Redesigning a nanobody against Arachis thioredoxin

The target is thioredoxin from Arachis: MCGTAITEINETQFNDTVLKANRSVLVEFVANWCGPCRLISPTMESLTQEYEDRLTVTKVDHDANPRLIEEYKVYELPTLIHFKNGQEVPESRRESAITKVKLKDYVDALLESISIS

The starting nanobody, numbered sequentially rather than by an antibody scheme: QVQLVESGGGLVQPGGSLRLSCAASGFTIRHAFLAWFRQAPGKEREGVSWLSGRGGTPTYVDSVKDRFTISRHNANNTVYLQMNMLKPEDTAIYYCAAKNLGGRSLGRPGEIYWGQGTQVTVSS

Here is the predicted structure of the unmutated complex.
């Protein structure tokens, strides 16, 4: 079960919540049956709370949002993509079984990158 | 028709080993998201192990980590679960599951497919 700190969004909300956001947004693509997604969920919730003043974190259900899946070619779960200024940040994509340590490293690097904008 | 057929279950003593097989027909497992689930008496079905479509590192719940190994053998279209150091708590019906997430040669994303299950009983 996903944590309460991360908002789930769908295709109709994506443009306003992610692409038009005035700050960095980290999007997590997940599904309820996805064990690797569940295993990193507590760490994602903790990081979301820790960095809420600098980073928005959202999640998108893979099965309910086929247009987004096709557009961003999300064919592995979990998939993390960082969006900034309405665009996917180059080389920001992380896929498959991400360890908790690797996840924290990824978010820390992401936060350093947004401090220069 | 799409089918997943589990085999290899049985009765085994604590500390023993079993190898579960899940033969797929009607689709290829080559790039499918693969999983093993189990359901103990009176409990909800729970995931045990997962293997992504890109062939990444397998994932396991903590209770079976270092004891169970999931693998994919594309030539015979079969998913395996090697189960070592079995405990009474591992007693359950084990289900193979597969899902096409789209892309590559899998075609459109599809629903999750389940096998009928195979019983594993760990008892003296």
């Amino acid at each position: 079960m996903c944590g309460t700190a991360i908002t789930e969004i769908n295709e109709t909300q994506f443009n306003d919540t992610v692409l038009k956001a005035n700050r960095s947004v980290l999007v997590e693509f997940v599904a309820n049956w996805c064990g690797p997604c569940r295993l990193i969920s507590p760490t994602m919730e903790s990081l979301t709370q820790e960095y809420e003043d600098r980073l928005t974190v959202t999640k998108v259900d893979h099965d309910a949002n086929p247009r987004l899946i096709e557009e961003y070619k999300v064919y592995e779960l979990p998939t993390l993509i960082h969006f900034k200024n309405g665009q996917e940040v180059p080389e920001s994509r992380r896929e498959s079984a991400i360890t908790k340590v690797k996840l924290k490293d990824y978010v820390d690097a992401l936060l350093e990158s947004i401090s220069i904008s | 028709q799409v089918q997943l057929v589990e085999s290899g279950g049985g009765l085994v003593q604590p500390g023993g080993s079993l190898r579960l097989s899940c033969a797929a027909s009607g689709f290829t497992i080559r790039h499918a998201f693969l999983a093993w689930f189990r359901q103990a008496p009176g409990k909800e079905r729970e995931g045990v192990s997962w293997l992504s479509g890109r062939g990444g590192t397998p994932t396991y719940v903590d209770s079976v980590k270092d004891r169970f190994t999931i693998s994919r053998h594309n030539a015979n279209n079969t998913v395996y679960l090697q189960m070592n150091m079995l405990k009474p708590e591992d007693t359950a019906i084990y289900y193979c599951a597969a899902k096409n997430l789209g892309g590559r040669s899998l075609g459109r994303p599809g629903e999750i497919y389940w096998g009928q299950g195979t019983q594993v009983t760990v008892s003296s």

All structures and outcomes here are computed predictions, not experimental measurements.

1. With leucine in place of Ser105 and lysine in place of Arg108, the binder is predicted to bind better than the starting design. Neither CDR3 position touches the target steadily before or after, so the contacts don't explain the gain. The mutant becomes the incumbent, the design to beat.

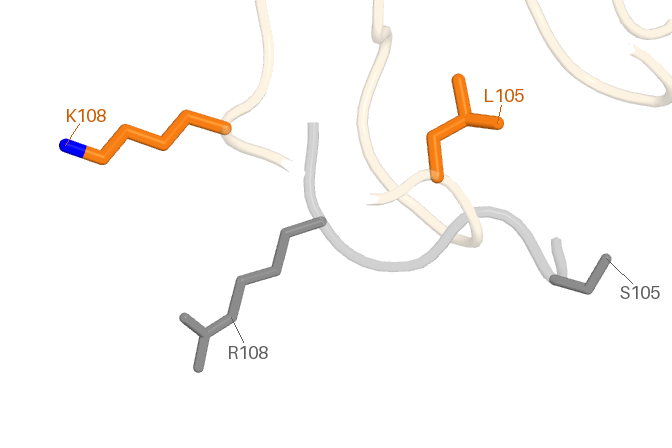
Leu105 and Lys108, with old side chains gray and new ones orange; target residues, blue in close-ups, are too distant to appear. Throughout, dashed lines are the polar contacts of just the one model drawn; some don't hold up in repeat predictions, and the text doesn't count them.

2. With arginine in place of Lys99 in CDR3, the binder appears to underperform the incumbent in the model. Both side chains lie against the target's Trp33 and form a salt bridge with its Asp63. The contacts show no clear cause, though arginine's broader tip may fit less comfortably. Lysine stays.

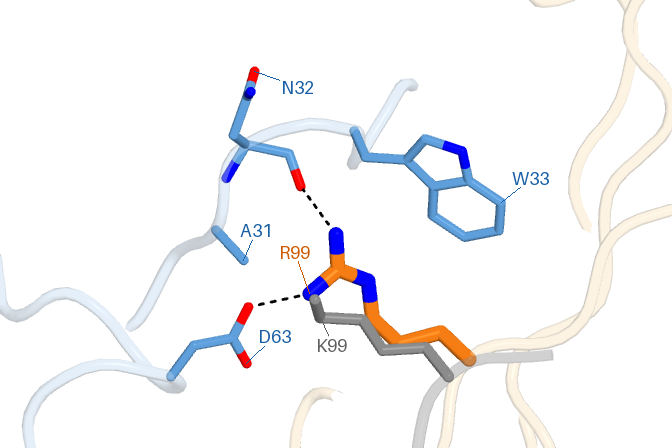
Arginine in place of Lys99, near target Trp33 and Asp63.

3. Putting threonine in place of Phe33 in CDR1 sharply reduces predicted affinity. The phenylalanine ring rests against the target's Trp33, Cys34, Pro36 and Leu77, whereas the mutant cannot be placed on the target reliably. A short, polar side chain probably leaves this hydrophobic patch uncovered, and Phe33 is kept.

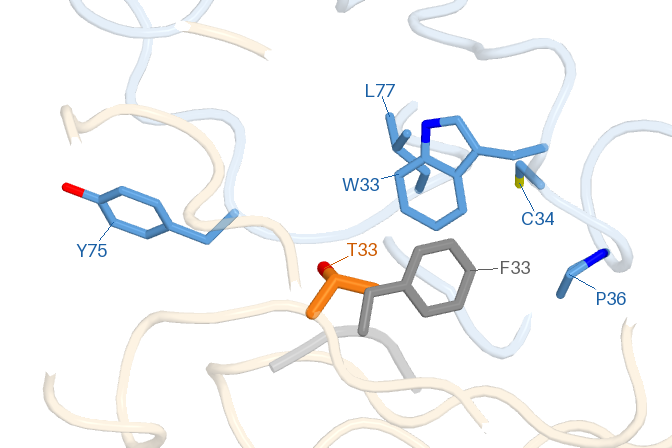
Threonine in place of Phe33, with target Trp33, Cys34, Pro36 and Leu77.

4. One would expect a mutant with glycine in place of Leu34 and arginine in place of Gly103 to bind more weakly than the incumbent. Leu34 in CDR1 only grazes the target's Trp33, and Gly103 in CDR3 its Tyr75; neither replacement makes a lasting contact. Removing leucine could loosen the nanobody's own core, but the two effects can't be separated. Both substitutions are dropped.

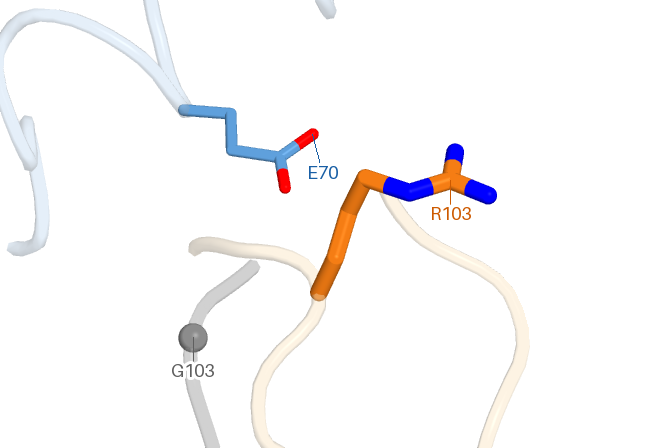
Arginine in place of Gly103, near target Glu70.

5. For alanine in place of Gly53 in CDR2, the prediction is improved affinity. The incumbent's glycine hardly reaches the target's Glu76, while alanine makes a backbone hydrogen bond to it. The binder's Leu101 also gains a backbone hydrogen bond to target His62. Alanine is less flexible than glycine and may steady the loop in a useful shape. This mutant is the new incumbent.

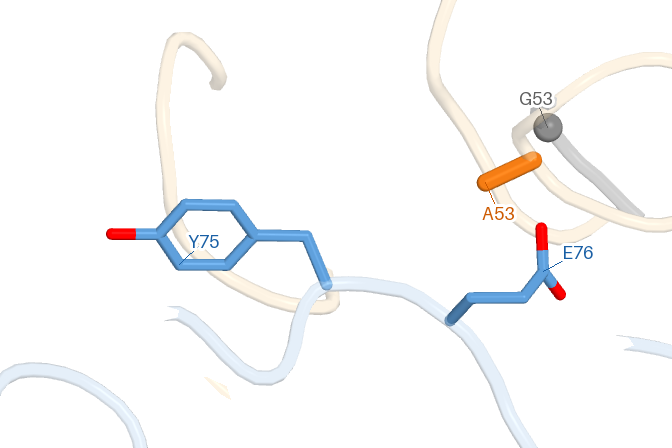
Alanine in place of Gly53, beside target Tyr75 and Glu76.

6. If the binder takes tyrosine in place of Phe33, the complex is predicted to form less readily. Tyrosine still meets the target's Trp33 and Leu77 and adds a hydrogen bond to the Leu77 backbone, but it loses Cys34 and Pro36. The new bond apparently fails to repay the lost nonpolar packing, so phenylalanine remains.

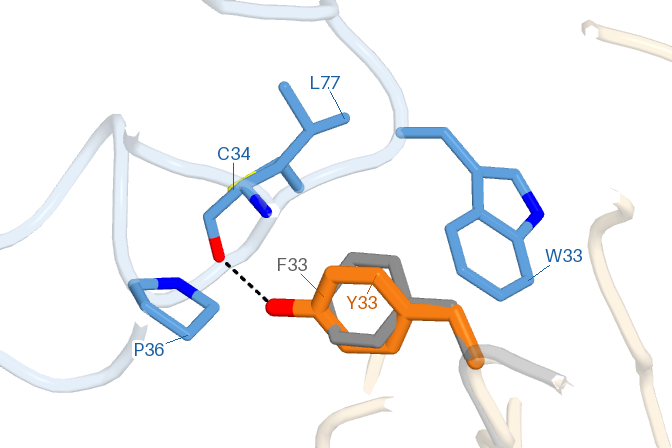
Tyrosine in place of Phe33, with target Trp33, Cys34, Pro36 and Leu77.

7. Versus the incumbent, a mutant with tyrosine in place of both Phe33 and Ser52, plus lysine in place of Ala53, is predicted to bind far worse. No dependable arrangement of the complex emerges. Tyr33 is already a handicap alone, and two much larger CDR2 residues may crowd the approach to the target's Glu76 and Ser96. None is adopted.

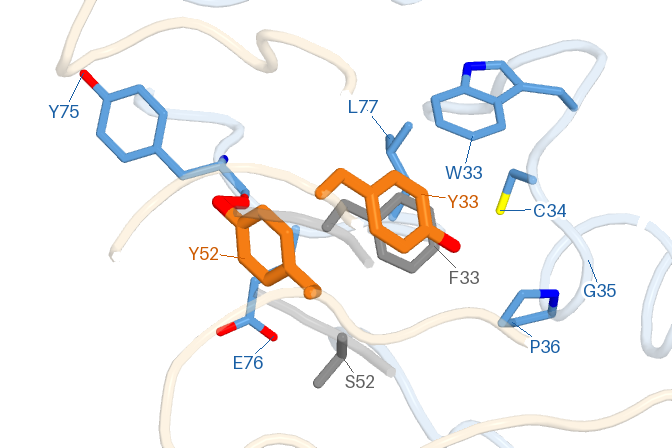
Tyrosines in place of Phe33 and Ser52, near target Trp33, Pro36, Glu76 and Leu77.

8. With threonine in place of Ser52, phenylalanine in place of Leu101 and leucine in place of Ile112, the binder appears to outbind the incumbent in the model. Where serine only brushes the target's Glu76 and Ser96, threonine hydrogen-bonds to both and nestles against them, Pro36 and Ala97. Phe101 gives up the backbone bond to target His62 but keeps leucine's packing on His62, Tyr75, Glu76 and Leu77, and reaches Trp33 too.

Leu112 touches target Trp33 as isoleucine does, while the binder's Ala35, Trp50 and Ala97 stop packing there. Fuller coverage by Thr52 and Phe101 is a plausible explanation, though no single substitution can claim the gain. All three are carried forward.

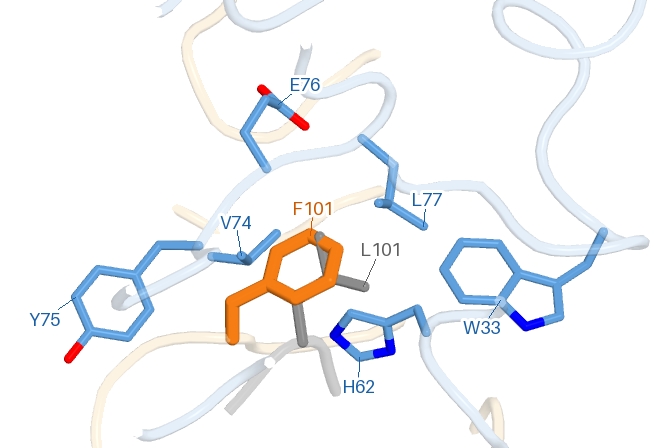
Phenylalanine in place of Leu101, among target Trp33, His62, Tyr75, Glu76 and Leu77.

9. Leucine in place of Gly55 in CDR2 reduces predicted affinity. Glycine's backbone hydrogen bond to the target's Ser96 gives way to simple packing, and the binder's Thr52 loses its bond to target Glu76. Binder Thr57 and Thr59 pick up target Ala97 and Leu39, respectively, but apparently not enough to compensate. The turn may need glycine's backbone freedom, and Gly55 stays.

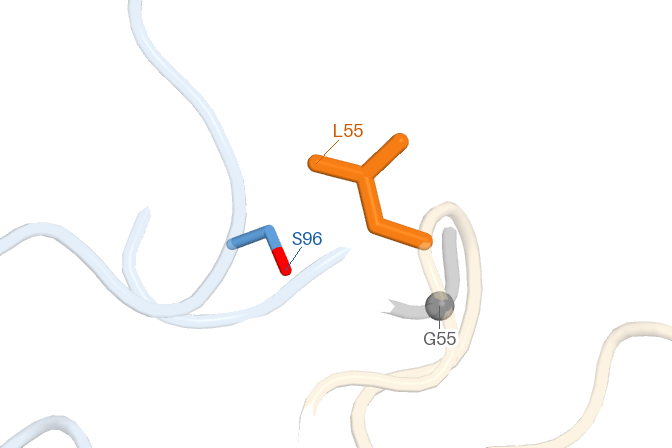
Leucine in place of Gly55, beside target Ser96.

10. One would expect leucine in place of both Phe33 and Gly55 to weaken binding greatly. Leu33 misses the target's Cys34 and Pro36, and Leu55 again lacks the backbone bond to Ser96. The binder's Thr52 loses its Glu76 bond and Ala97 contact, and Phe101 leaves target Trp33. New contacts from binder Trp50 and Thr57 don't seem to offset losses across all three loops, so the pair is set aside.

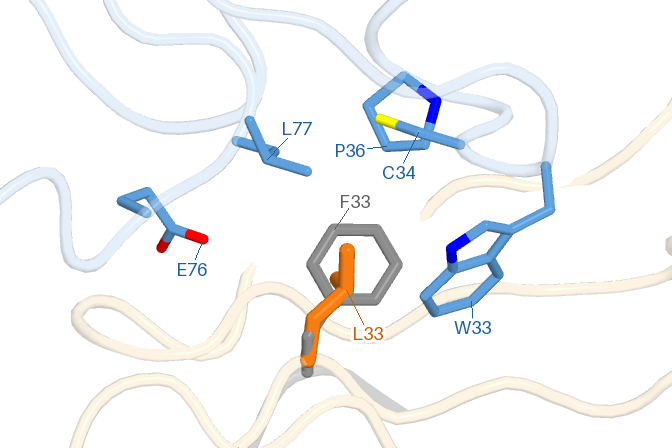
Leucine in place of Phe33, with target Trp33, Cys34, Pro36 and Leu77.

11. For phenylalanine in place of Leu112 in CDR3, the prediction is greatly diminished affinity. Both residues touch the target's Trp33, so the contacts alone don't account for the drop. A rigid ring may be too bulky for a space that accepts leucine or isoleucine. Leu112 is retained.

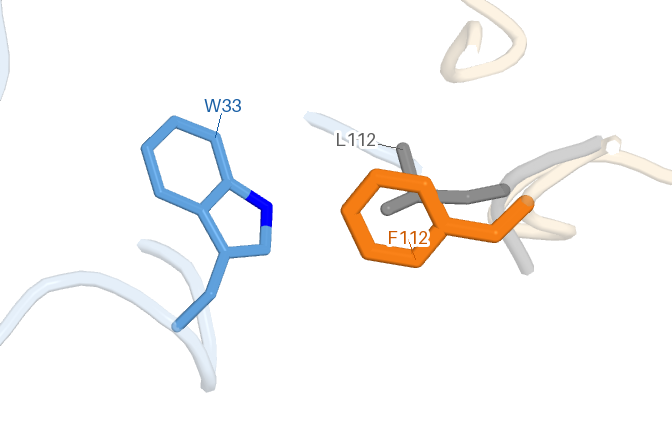
Phenylalanine in place of Leu112, against target Trp33.

12. If the binder takes proline in place of Gly110 in CDR3, the complex is predicted to form about as readily. A glancing contact with the target's Asp63 becomes one with His62, and the binder's Phe101 slips off target Trp33. This peripheral position seems to tolerate a stiffer backbone without benefiting, and the incumbent stands.

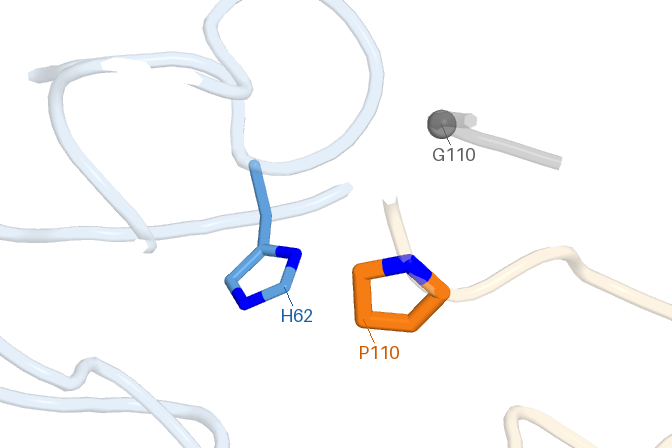
Proline in place of Gly110, near target His62.

13. Versus the incumbent, restoring serine in place of Thr52 and leucine in place of Phe101 is predicted to make binding far worse. Serine keeps the hydrogen bond to the target's Ser96 but loses the one to Glu76, along with threonine's packing. Leu101 reaches the same target residues as phenylalanine. Since Leu112 is still present, Thr52 and Phe101 evidently matter as a pair, and both stay. The contacts hint at threonine's extra methyl group, without isolating it.

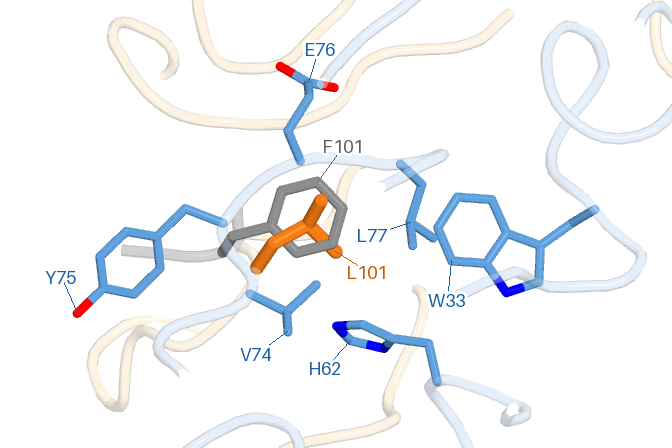
Leucine in place of Phe101, among target Trp33, His62, Tyr75, Glu76 and Leu77.

14. With leucine in place of Phe33 as its only substitution, the binder appears to underperform the incumbent in the model. Leucine holds on to the target's Trp33 and Leu77 but not Cys34 or Pro36, and binder Phe101 loses target Trp33. The binder's Trp50 now meets Cys34, and its Lys99 meets His62 and Leu77. Being hydrophobic seems insufficient here without phenylalanine's broad, flat shape, so Phe33 remains.

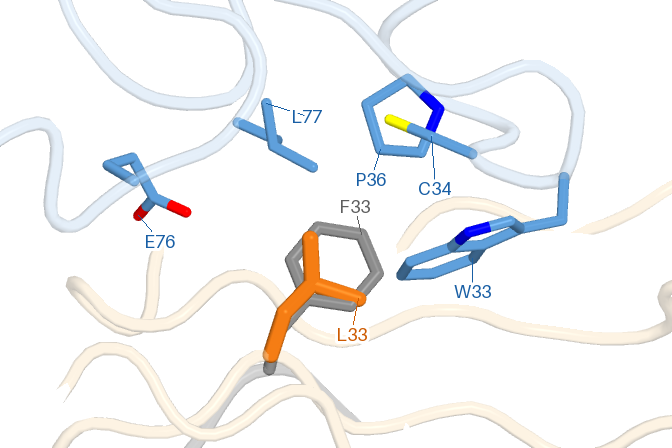
Leucine in place of Phe33, near target Trp33, Cys34, Pro36 and Leu77.

15. Leucine in place of Ala53, together with methionine in place of Phe101, sharply reduces predicted affinity. The model finds no convincing way to seat this mutant. Leucine might obstruct the backbone bond to the target's Glu76, or flexible methionine might fill the site by His62 and Tyr75 poorly. Neither is tested alone, and neither is kept.

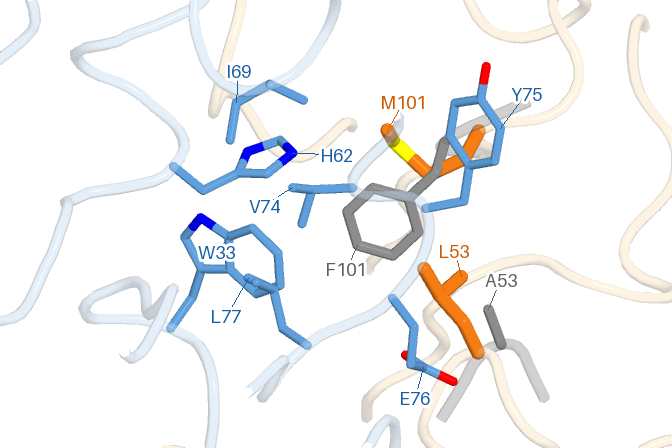
Leu53 and Met101 overlaid on the incumbent's pose, near target Trp33, His62, Tyr75 and Glu76.

16. One would expect serine in place of Thr59 in CDR2 to make the binder hold the target much more weakly. Threonine leans on the target's Pro36, while serine has no consistent contact. The two differ by just a methyl group, which suggests that this small nonpolar contact matters, perhaps along with threonine's stiffening of the strand. Thr59 stays.

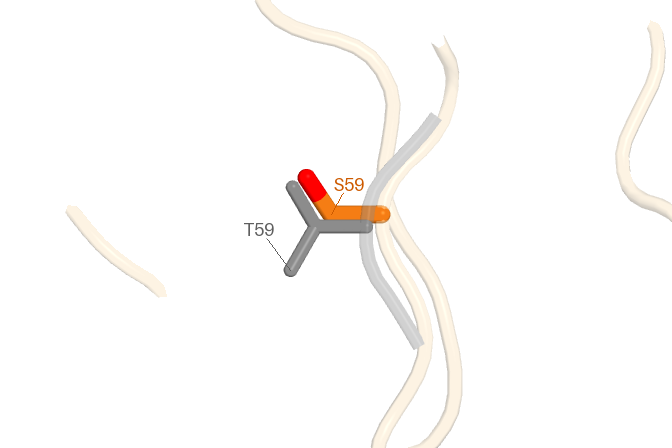
Serine in place of Thr59, with no target residue close enough to draw.

17. For valine in place of Ile29, leucine in place of Phe33 and arginine in place of Lys99, the prediction is greatly diminished affinity. Position 29 stays clear of the target. Leu33 again misses the target's Cys34 and Pro36, while binder Thr52 loses Ala97 and Phe101 loses Trp33. Arg99 forms a salt bridge to target Asp63 that the incumbent's lysine now lacks, yet this brings no rescue. Leu33 and Arg99 each fare worse alone, so their costs may add up. The incumbent is unchanged.

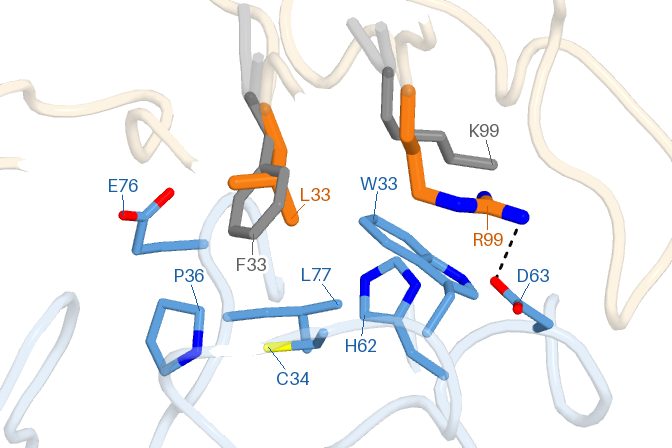
Leu33 and Arg99 in the binder, near target Trp33, Pro36, Asp63 and Leu77.

18. If the binder takes glutamate in place of Thr52 and tyrosine in place of Leu112, the complex is predicted to form far less readily. The mutant has no trustworthy position on the target. Glutamate would bring a negative charge next to the target's Glu76, and tyrosine repeats the aromatic bulk that fares badly at 112. Either could be responsible, and both are discarded.

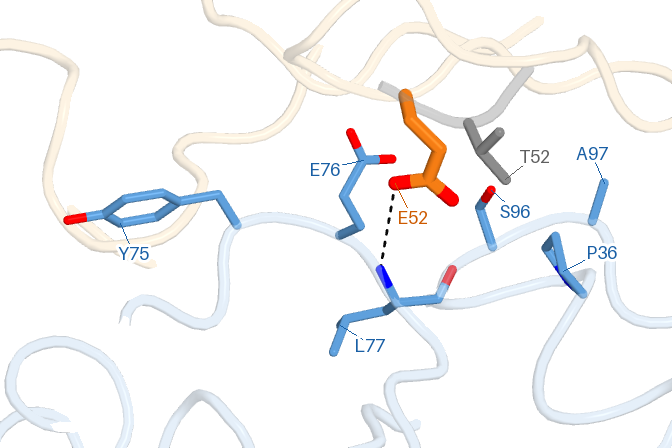
Glutamate in place of Thr52, near target Pro36, Glu76, Ser96 and Ala97.

The best design overall is mutant 8, which carries Thr52, Ala53, Phe101, Leu105, Lys108 and Leu112. It is predicted to bind far better than the starting nanobody, although its modelled interface is only moderately certain.

Its sequence is: QVQLVESGGGLVQPGGSLRLSCAASGFTIRHAFLAWFRQAPGKEREGVSWLTARGGTPTYVDSVKDRFTISRHNANNTVYLQMNMLKPEDTAIYYCAAKNFGGRLLGKPGELYWGQGTQVTVSS

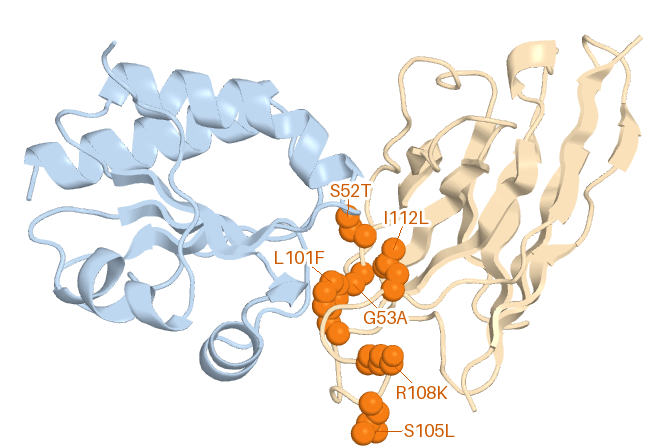
The final complex, with the target pale blue, the binder pale orange and side chains that differ from the start as orange spheres.

The predictions favor a binder that covers the target's Trp33, Pro36 and Leu77 with well-fitted nonpolar groups. Phenylalanine at binder position 33 beats every replacement tried. Phe101, favored in combination with Thr52, extends the coverage to target His62 and Tyr75. Binder Phe37, Lys99 and Leu112 help surround target Trp33, while Trp50 hydrogen-bonds to its backbone and joins Thr59 against Pro36.

Along the target's Glu76, Glu95 and Ser96, the predictions favor a compact, hydrogen-bonding CDR2: threonine at 52, alanine at 53 and glycine at 55, with Arg54 supplying a salt bridge to Glu95. They disfavor leucine at 55, serine at 59, arginine at 99 and an aromatic ring at 112. Large or charged residues at 52 and 53 also look risky, though they appear only in combinations. On this target, an added hydrogen bond or salt bridge is not expected to make up for lost packing.